# A nanobody against the cysteine loop of a 4Fe-4S dicluster domain-containing protein

A cysteine in a glycine-flanked loop is the most distinctive residue of this site. It belongs to the target, a 4Fe-4S dicluster domain-containing protein, and lies in a run of closely spaced cysteines of the kind that commonly holds an iron-sulfur cluster. The sequence studied may be one domain of a larger protein.

Target sequence: MASKYSFIIKVDEEKCKGCGLCIGFCPQGVLVISPRRNSKGYHPVEARFQEKCTGCLNCITICPDVAITIYRKISLDREKVKV

The binder was a nanobody (VHH), a single antibody domain that reaches its target mainly through three loops, CDR1, CDR2 and CDR3.

Starting binder sequence: EVQLQESGGGLVQAGGSLRLSCAASGRTSSILLMGWFRQAPGKEREFVAEIDWNYDNTYYADSVKGRFTISRDNAKNTVYLQMNSLKPEDTAVYYCAARTYGYYTYNYWGQGTQVTVSS

A model of the two together, with the target as the first chain:
């Protein structure tokens, strides 16, 4: 059931202008337009359904703002990930 | 490639209600957000409300919160703006707008419908 690896999508909310391409290219429906505004007045995307991410990298590839990063977590130590 | 037609504008007394409709046609599958804007004579166009085409997110300008409600009927490709407790300062031309995937701003606009609120 549980994958050996998990993926976490992080969106840089200040770089993201909310064009929505990543939403259209995510087959798992992880990303949506957020209700928040960044300092430039845009609504950045957010990874609302993070648990559905399979790590396909479509969102990184398509983002024209270079606002998306994906991190891989090792399942054994997920809660203890240190910065 | 997206066409928008507003309807429902008119003259109403302060305290009254109107419901605006906006029918979308063309490549409606490309729509990410729908919104309403308004422009009073001599003023800049201002944001009123927006709704996510596929999810239940809405956002309102502070000046209309609690009085206006945006909603959608995707089977009819239509967005509504229910305007209650209208005030003379709500008088404006109201524009329906769509933002499609890949765009940073609203890129399709209707022709506008006049709403006039008399005291």
């Amino acid at each position: 059931m549980a994958s050996k690896y998990s993926f976490i999508i992080k969106v840089d909310e200040e770089k993201c202008k909310g064009c929505g391409l990543c939403i259209g290219f995510c087959p798992q429906g992880v990303l949506v337009i957020s209700p928040r505004r960044n300092s430039k007045g845009y609504h950045p995307v957010e990874a609302r359904f993070q648990e559905k991410c399979t790590g396909c990298l479509n969102c990184i590839t398509i983002c024209p703002d270079v606002a998306i990063t994906i991190y891989r977590k090792i399942s054994l130590d997920r809660e203890k990930v240190k910065v | 490639e997206v066409q928008l037609q507003e309807s429902g504008g008119g003259l109403v007394q302060a305290g009254g209600s109107l419901r605006l409709s906006c029918a979308a046609s063309g490549r409606t599958s490309s729509i990410l957000l729908m919104g309403w804007f308004r422009q009073a004579p001599g003023k800049e166009r201002e944001f009123v409300a927006e709704i996510d085409w596929n999810y239940d997110n809405t956002y309102y300008a502070d000046s209309v919160k609690g009085r206006f409600t945006i909603s959608r009927d995707n089977a009819k490709n239509t967005v509504y703006l229910q305007m209650n407790s209208l005030k003379p300062e709500d008088t404006a031309v109201y524009y329906c707008a769509a933002r499609t995937y890949g765009y940073y701003t609203y890129n399709y606009w209707g022709q506008g419908t006049q709403v006039t609120v008399s005291s």

Both chains are numbered sequentially from their first residue, so binder positions do not follow an antibody numbering scheme. The distinctive cysteine is C19 of the target, flanked by G18 and G20. Around it lie the positively charged K17, the short helical stretch containing I23 and G24, the strand residues V32 and I33, and an outer rim with R37, Y42, H43, R48 and F49. The site therefore offers nonpolar surface, exposed backbone and positive charge close together.

Every structure described here, and every gain, loss or absence of change, is a computed estimate and not a laboratory measurement. In each trial, mutations were made in the best design so far, called the parent.

## Trial 1: Y104->V

Trial 1 introduced the mutation Y104->V in CDR3. It was predicted to be tolerated, with no real change in rank, and the parent was kept. Y104 had packed against the target's K17 and C19 and hydrogen-bonded to D65. V104 kept that packing and also met Y42, but its side chain cannot hydrogen-bond. Elsewhere, the binder's Y55 gained packing on F49 and its Y59 on P35. Nonpolar contact probably made up for the lost polar one.

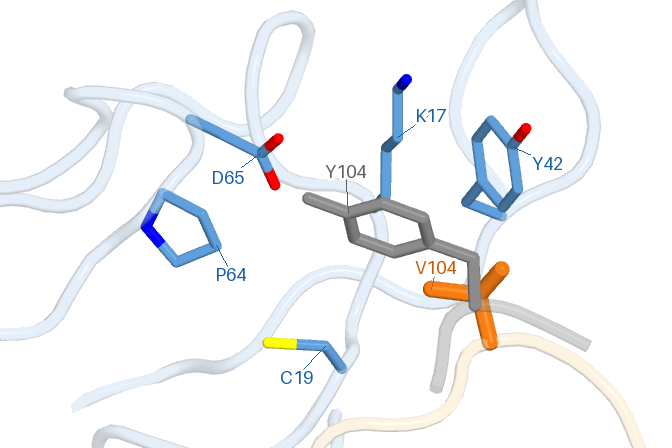
Close-up of Y104->V, with the old side chain in gray, the new one in orange and target residues, including K17, C19, Y42 and D65, in blue. Dashes in these pictures mark polar contacts in a single prediction; a bond that most other predictions lack is treated as absent in the text.

## Trial 2: N57->E

Trial 2 introduced the mutation N57->E in CDR2. Predicted binding was reduced, and the parent was kept. The side chain of N57 had hydrogen-bonded to the backbone of I33 and to R48, both on the target. E57 could not be placed reliably, so its own contacts remain unknown. A negative charge might have been expected to suit the positively charged R48, and the contacts do not explain why it ranked worse.

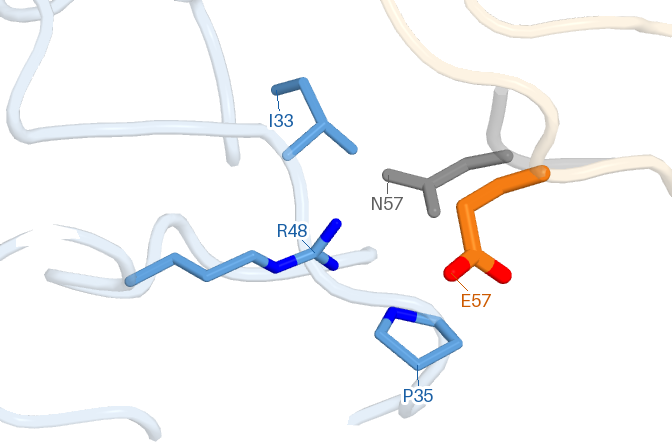
Close-up of N57->E, with target residues I33, P35 and R48.

## Trial 3: D52->N

Trial 3 introduced the mutation D52->N in CDR2. It was predicted to be neutral, and the parent was unchanged. D52 had only grazed the target's I33, and N52 did the same. The mutation removed a negative charge while keeping a side chain of similar size. With so little contact before or after, the charge probably mattered little here.

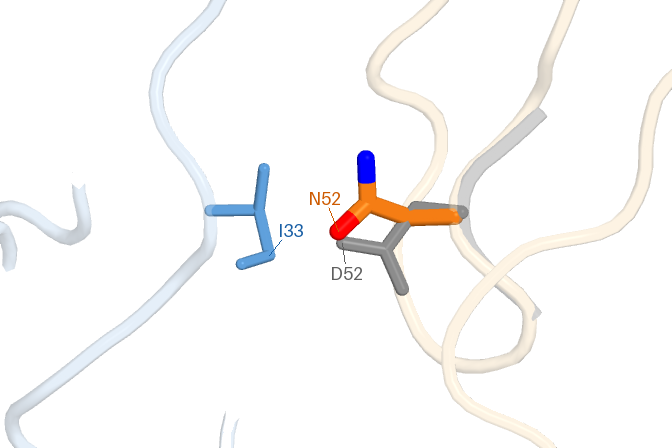
Close-up of D52->N, with target residue I33.

## Trial 4: Y101->K/Y103->F

Trial 4 combined the mutations Y101->K/Y103->F in CDR3. The pair was predicted to be deleterious, and the parent was kept. Y101 had packed on G20, I23 and G24 of the target, while Y103 had made only slight contact with G18 and C19. Neither new side chain was modelled confidently. Lysine's charge probably suited the nonpolar surface around I23 poorly, but the two mutations were made together, and their shares cannot be separated.

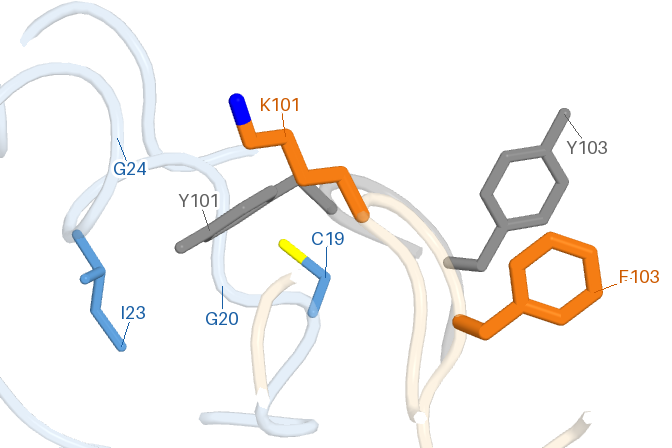
Close-up of Y101->K/Y103->F, with target residues C19, G20, I23 and G24.

## Trial 5: Y104->T

Trial 5 introduced the mutation Y104->T in CDR3. It ranked about level with the parent, which was kept; predicted affinity neither rose nor fell appreciably. As in the first trial, the tyrosine's hydrogen bond to the target's D65 disappeared, while packing on K17 and C19 persisted and extended to Y42. The binder's Y59 also gained packing on P35. Since valine and threonine gave the same outcome, the bond to D65 was probably dispensable in this parent.

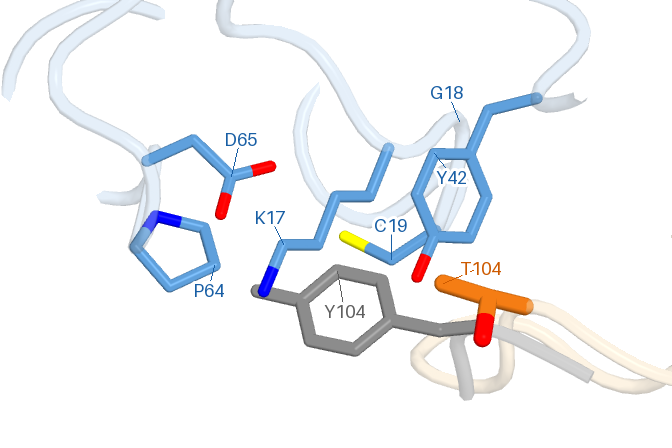
Close-up of Y104->T, with target residues including K17, C19, Y42 and D65.

## Trial 6: R99->G/G102->R

Trial 6 combined the mutations R99->G/G102->R in CDR3. Predicted affinity fell, and the parent was kept. The side chain of R99 had hydrogen-bonded to the backbone of the target's G18, and G102 had paired backbone to backbone with C19. The model gave no dependable placement for either replacement. Glycine has no side chain with which to replace the arginine's bond, which may account for part of the loss. The effect of R102 cannot be isolated.

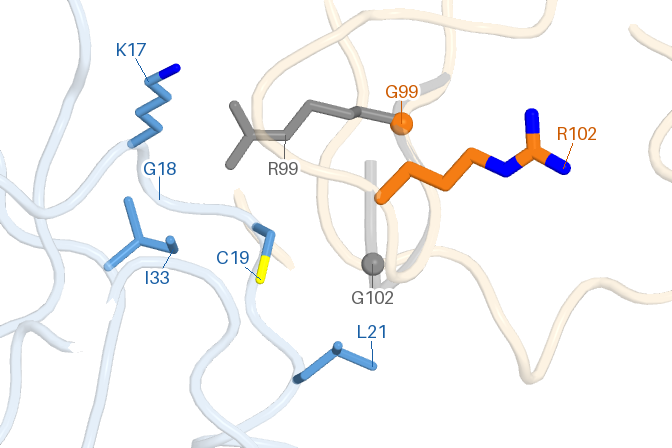
Close-up of R99->G/G102->R, laid onto the earlier design's pose, with target residues including K17, G18, C19 and I33.

## Trial 7: L32->E/G102->D

Trial 7 combined the mutations L32->E in CDR1 and G102->D in CDR3, written together as L32->E/G102->D. The double mutant ranked worse than the parent, which was kept, so predicted binding was reduced. L32 had packed on the target's I33, and G102 had again supplied the backbone hydrogen bond with C19. The positions of E32 and D102 were both uncertain. Placing a charge against nonpolar I33 was probably unfavorable, though the result belongs to the pair.

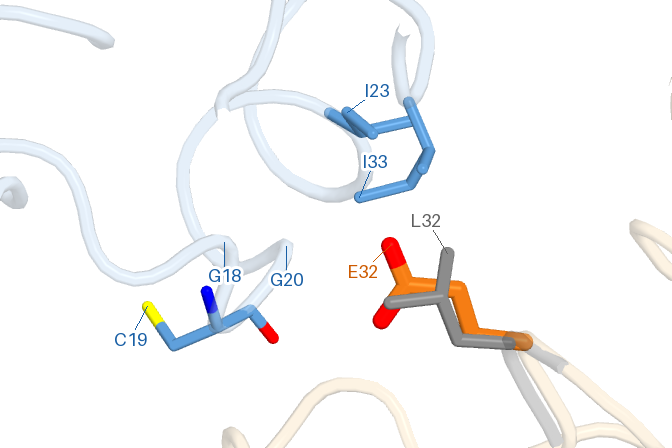
Close-up of L32->E, laid onto the earlier design's pose, with target residues including C19, I23 and I33.

## Trial 8: N57->G

Trial 8 introduced the mutation N57->G in CDR2. It was predicted to be tolerated, and the parent stayed in place. Glycine lost the asparagine's hydrogen bonds to the target's I33 backbone and R48, and made no lasting contact of its own. Nearby, the side chain of the binder's Y59 took up a hydrogen bond to the I33 backbone and packed on P35. These new contacts may have compensated. The result also suggests that losing the asparagine's bonds was not enough to explain the outcome with glutamate.

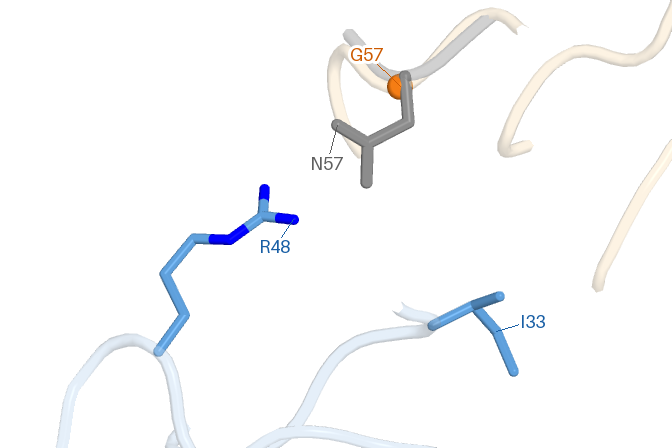
Close-up of N57->G, with target residues I33 and R48.

## Trial 9: N57->L

Trial 9 introduced the mutation N57->L in CDR2. Predicted binding was unchanged, and the parent was kept. L57 exchanged the asparagine's hydrogen bonds to the I33 backbone and R48 for packing on the target's V32 and R48. The binder's Y55 also gained packing on F49. Here nonpolar contact probably offset the lost polar contact, without adding a predicted advantage.

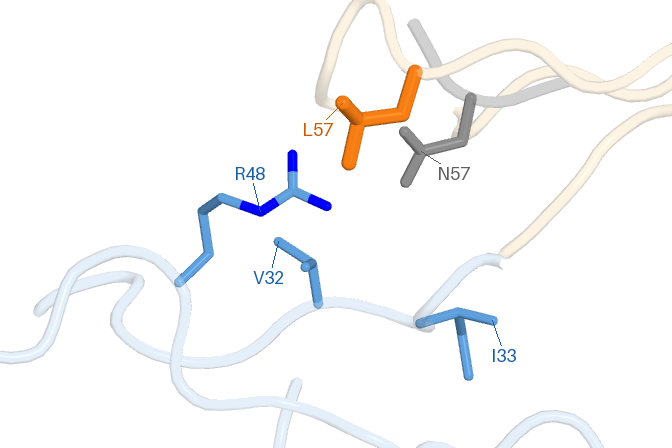
Close-up of N57->L, with target residues V32, I33 and R48.

## Trial 10: N57->Y/Y104->I

Trial 10 combined the mutations N57->Y in CDR2 and Y104->I in CDR3, written N57->Y/Y104->I. The pair was predicted to be beneficial and became the new parent. Y57 gave up the asparagine's hydrogen bonds to I33 and R48 and, in this model, made only slight contact with I33. I104 lost the bond to D65 but packed on K17, C19 and Y42 of the target, much as valine and threonine had. Those two substitutions had been neutral alone, so the contacts do not show where the gain arose, and neither mutation can be credited separately.

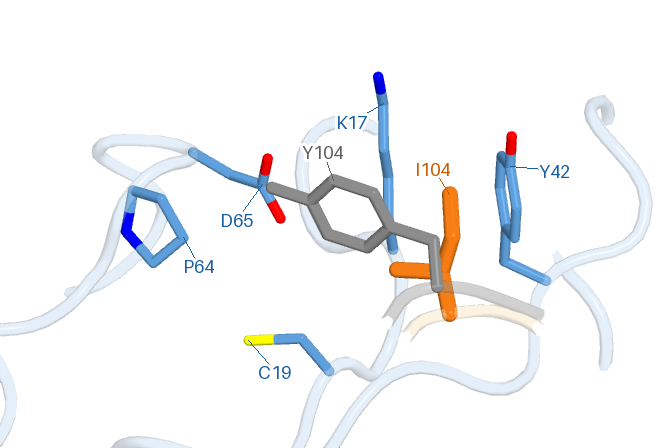
Close-up of Y104->I, with target residues including K17, C19, Y42 and D65.

## Trial 11: Y55->F

Trial 11 introduced the mutation Y55->F in CDR2. It was predicted to be advantageous, and F55 was carried into the new parent. Y55 had packed on the target's V32; F55 packed on V32, R48 and F49. The mutation removed a polar hydroxyl group while retaining the aromatic ring. A less polar ring probably suited the nonpolar surface of V32 and F49 better.

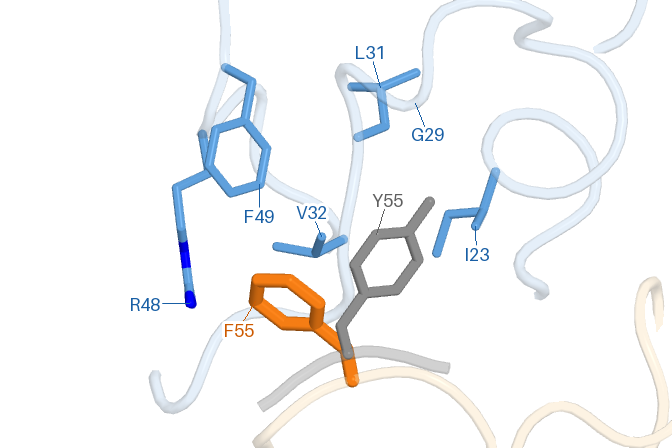
Close-up of Y55->F, with target residues including V32, R48 and F49.

## Trial 12: Y103->R

Trial 12 introduced the mutation Y103->R in CDR3. It ranked better than its predecessor and became the parent, with predicted affinity rising. Y103 had made marginal contact with the target's G18 and C19, and R103 made marginal contact with C19 alone. Arginine brought a positive charge, but no partner for it appeared among the contacts. The modelled interface therefore leaves the improvement unexplained.

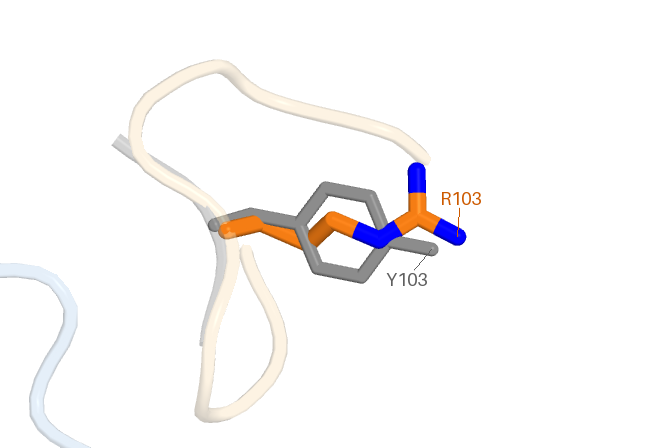
Close-up of Y103->R, with no target residue close enough to be drawn.

## Trial 13: R103->G

Trial 13 introduced the mutation R103->G in CDR3. It was predicted to be strongly damaging, and the parent was kept. R103 had touched the target's C19 only lightly, and G103 had no trustworthy placement. Losing so small a contact does not account for so large a fall. Glycine makes a backbone more flexible, so a less settled CDR3 is a possible reason, but an unproven one.

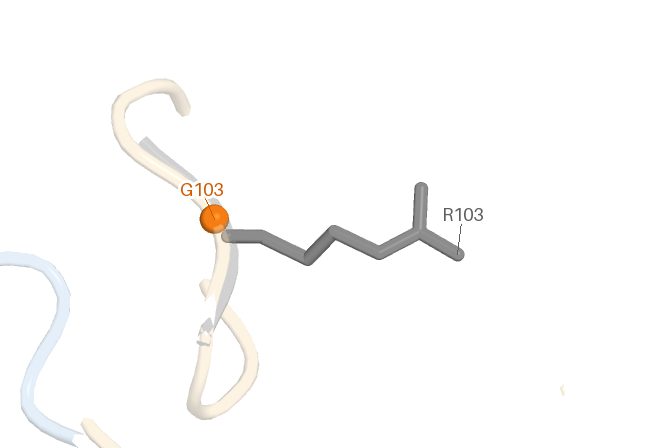
Close-up of R103->G, with no target residue close enough to be drawn.

## Trial 14: Y57->N

Trial 14 introduced the mutation Y57->N in CDR2, restoring the starting residue within the newer parent. Predicted binding was greatly reduced, and the parent was kept. In that parent, Y57 was more engaged than when it first appeared: it packed on the target's I33, S34, P35 and H43 and hydrogen-bonded to H43. N57 only brushed I33 and R48. Around it, F55 lost its packing on R48, D56 its salt bridge with R48, and Y59 its hydrogen bond to R37. The smaller, nonaromatic side chain probably could not replace the tyrosine's broad contact.

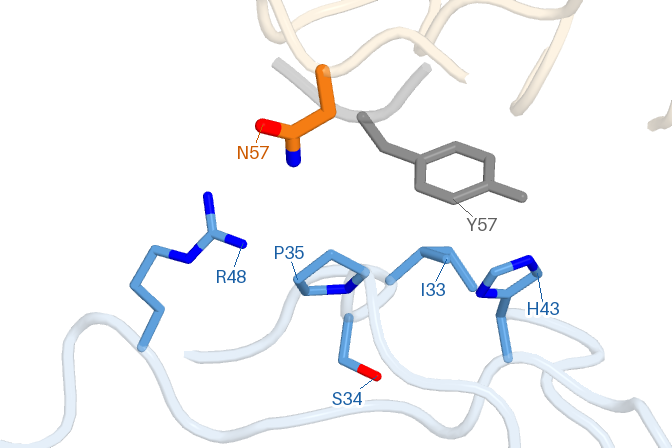
Close-up of Y57->N, with target residues I33, S34, P35, H43 and R48.

## Trial 15: L33->F/Y101->M

Trial 15 combined the mutations L33->F in CDR1 and Y101->M in CDR3, written L33->F/Y101->M. The pair ranked far worse, with a large predicted loss of affinity, and the parent was kept. L33 had packed on the target's I33, and Y101 on G20, I23 and G24. Neither replacement settled into a reliable position. Both new residues are nonpolar, so polarity alone is an unlikely explanation. Methionine did remove the aromatic ring at 101, but its share cannot be separated from that of F33.

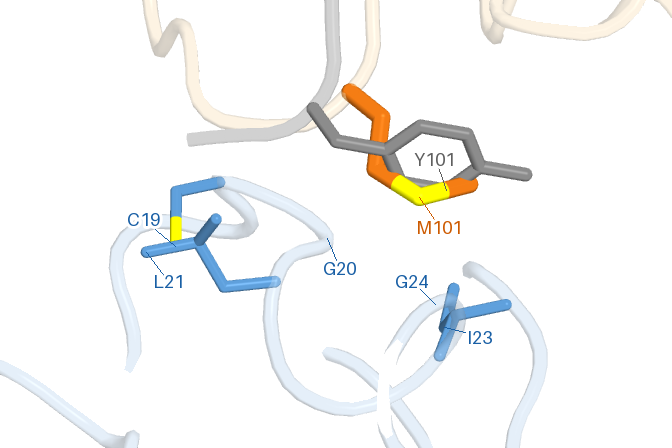
Close-up of Y101->M, with target residues including C19, G20, I23 and G24.

## Trial 16: Y57->S/I104->Y

Trial 16 combined the mutations Y57->S in CDR2 and I104->Y in CDR3, written Y57->S/I104->Y. It was predicted to be highly deleterious, and the parent was kept. S57 replaced the tyrosine's packing and its bond to H43 with a hydrogen bond to the target's R48. Y104 kept the packing on K17 and C19 and regained the bond to D65. The neighboring losses matched those seen with N57: F55 packing on R48, the D56–R48 salt bridge and the Y59–R37 hydrogen bond. Loss of the large aromatic side chain at 57 is a likely contributor, while the effect of Y104 remains unresolved.

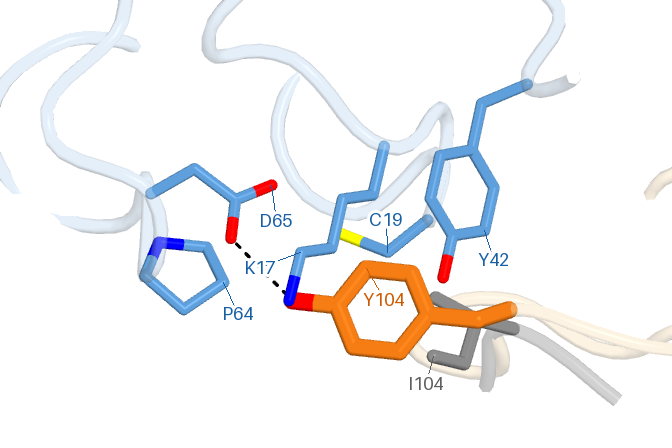
Close-up of I104->Y, with target residues including K17, C19, Y42 and D65.

## Trial 17: L32->R

Trial 17 introduced the mutation L32->R in CDR1. Predicted affinity fell sharply, and the parent was kept. L32 had packed on the target's I33, whereas R32 could not be positioned with confidence. A positive charge was probably a poor replacement for a nonpolar side chain facing isoleucine. This agrees with the earlier double mutant carrying glutamate here, although that result was not due to position 32 alone.

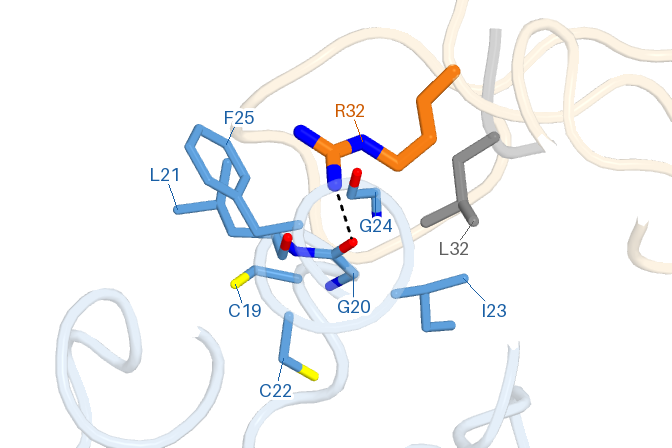
Close-up of L32->R, with target residues including C19, G20, I23 and F25.

## Trial 18: D56->R/Y59->N

Trial 18 combined the mutations D56->R/Y59->N in CDR2. The pair was predicted to be severely damaging, and the parent was kept. D56 had formed a salt bridge with the target's R48. R56 instead packed on V32 and F49 and hydrogen-bonded to R48 through its own backbone. Y59 had packed on R37 and H43 and hydrogen-bonded to R37; N59 retained only a faint contact with H43. F55 also lost its packing on V32, R48 and F49. Putting arginine opposite arginine was probably unfavorable, but this trial does not separate that from the change at 59.

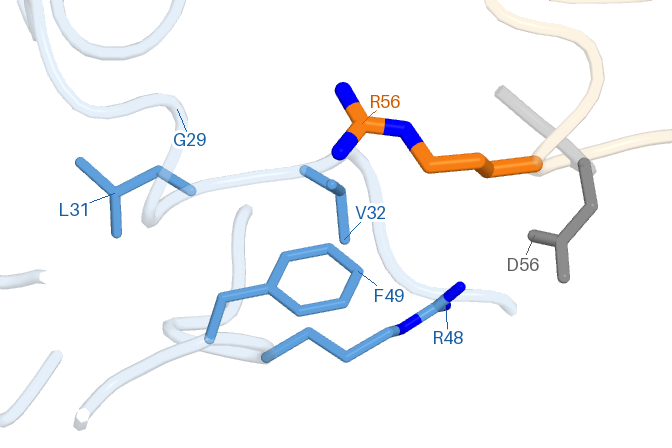
Close-up of D56->R, with target residues including V32, R48 and F49.

## Trial 19: Y59->N

Trial 19 introduced the mutation Y59->N in CDR2 by itself. It ranked far worse, and predicted binding was greatly reduced; the parent was kept. The tyrosine's packing on the target's R37 and H43, and its hydrogen bond to R37, had no dependable substitute, because N59 was not confidently placed. Asparagine is smaller and lacks an aromatic ring, which probably explains much of the loss. Changing Y59 was thus enough for a large predicted penalty, leaving the separate effect of D56->R unknown.

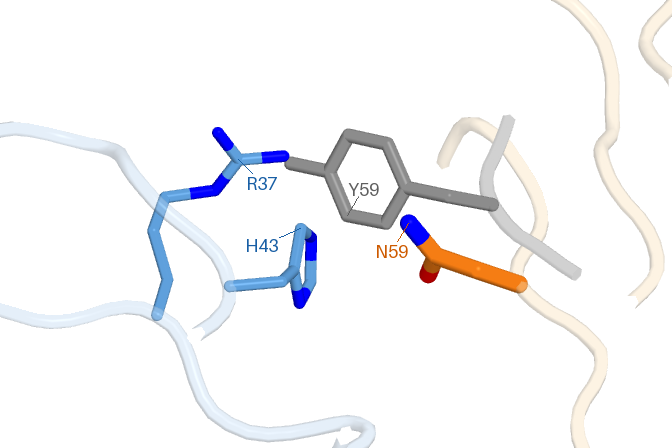
Close-up of Y59->N, with target residues R37 and H43.

## The best design and what the site favors

The best design was the parent established in trial 12. It differs from the starting binder by Y55->F, N57->Y, Y103->R and Y104->I, and was predicted to rank far better than that start. Its modelled interface carries moderate confidence.

Final binder sequence: EVQLQESGGGLVQAGGSLRLSCAASGRTSSILLMGWFRQAPGKEREFVAEIDWNFDYTYYADSVKGRFTISRDNAKNTVYLQMNSLKPEDTAVYYCAARTYGRITYNYWGQGTQVTVSS

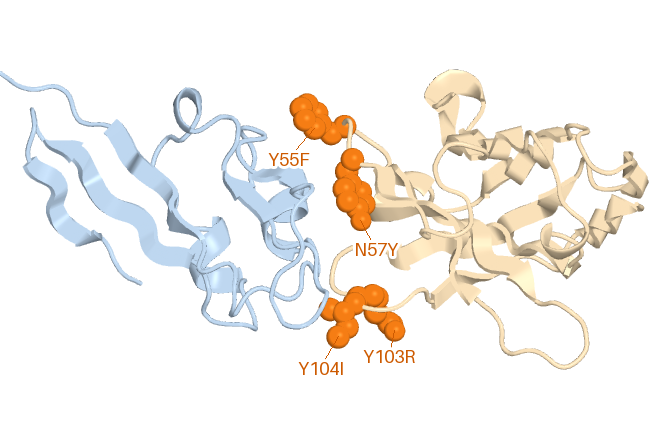
The whole final complex, with the target in pale blue, the binder in pale orange and the side chains that differ from the start as orange spheres.

The predictions favor a binder that covers the target's nonpolar strand and reaches its outer rim with aromatic side chains. In CDR2, F55 suits V32 and F49, where phenylalanine ranked above tyrosine. Y57 spans I33, S34, P35 and H43, and returning it to asparagine was costly in the later parent. Y59 should stay aromatic and able to hydrogen-bond, since asparagine alone brought a large predicted loss beside R37 and H43. D56 is best kept acidic opposite R48, on the strength of its salt bridge, although its replacement was never tested alone.

In CDR1, L32 should remain nonpolar against I33, and charge there is best avoided. L33 also packs on I33, but its only replacement came with another mutation, so its own importance is uncertain.

In CDR3, I104 lies over K17 and C19. Valine and threonine were tolerated there in the starting design, so a compact side chain appears sufficient, and the tyrosine's bond to D65 appears dispensable. The evidence is less direct for R99, Y101 and G102, which were changed only in pairs. Their contacts still support keeping a hydrogen-bonding side chain near the G18 backbone, an aromatic ring over G20, I23 and G24, and glycine where the binder's backbone meets C19. At 103, arginine is favored and glycine is best avoided, for reasons the contacts do not reveal.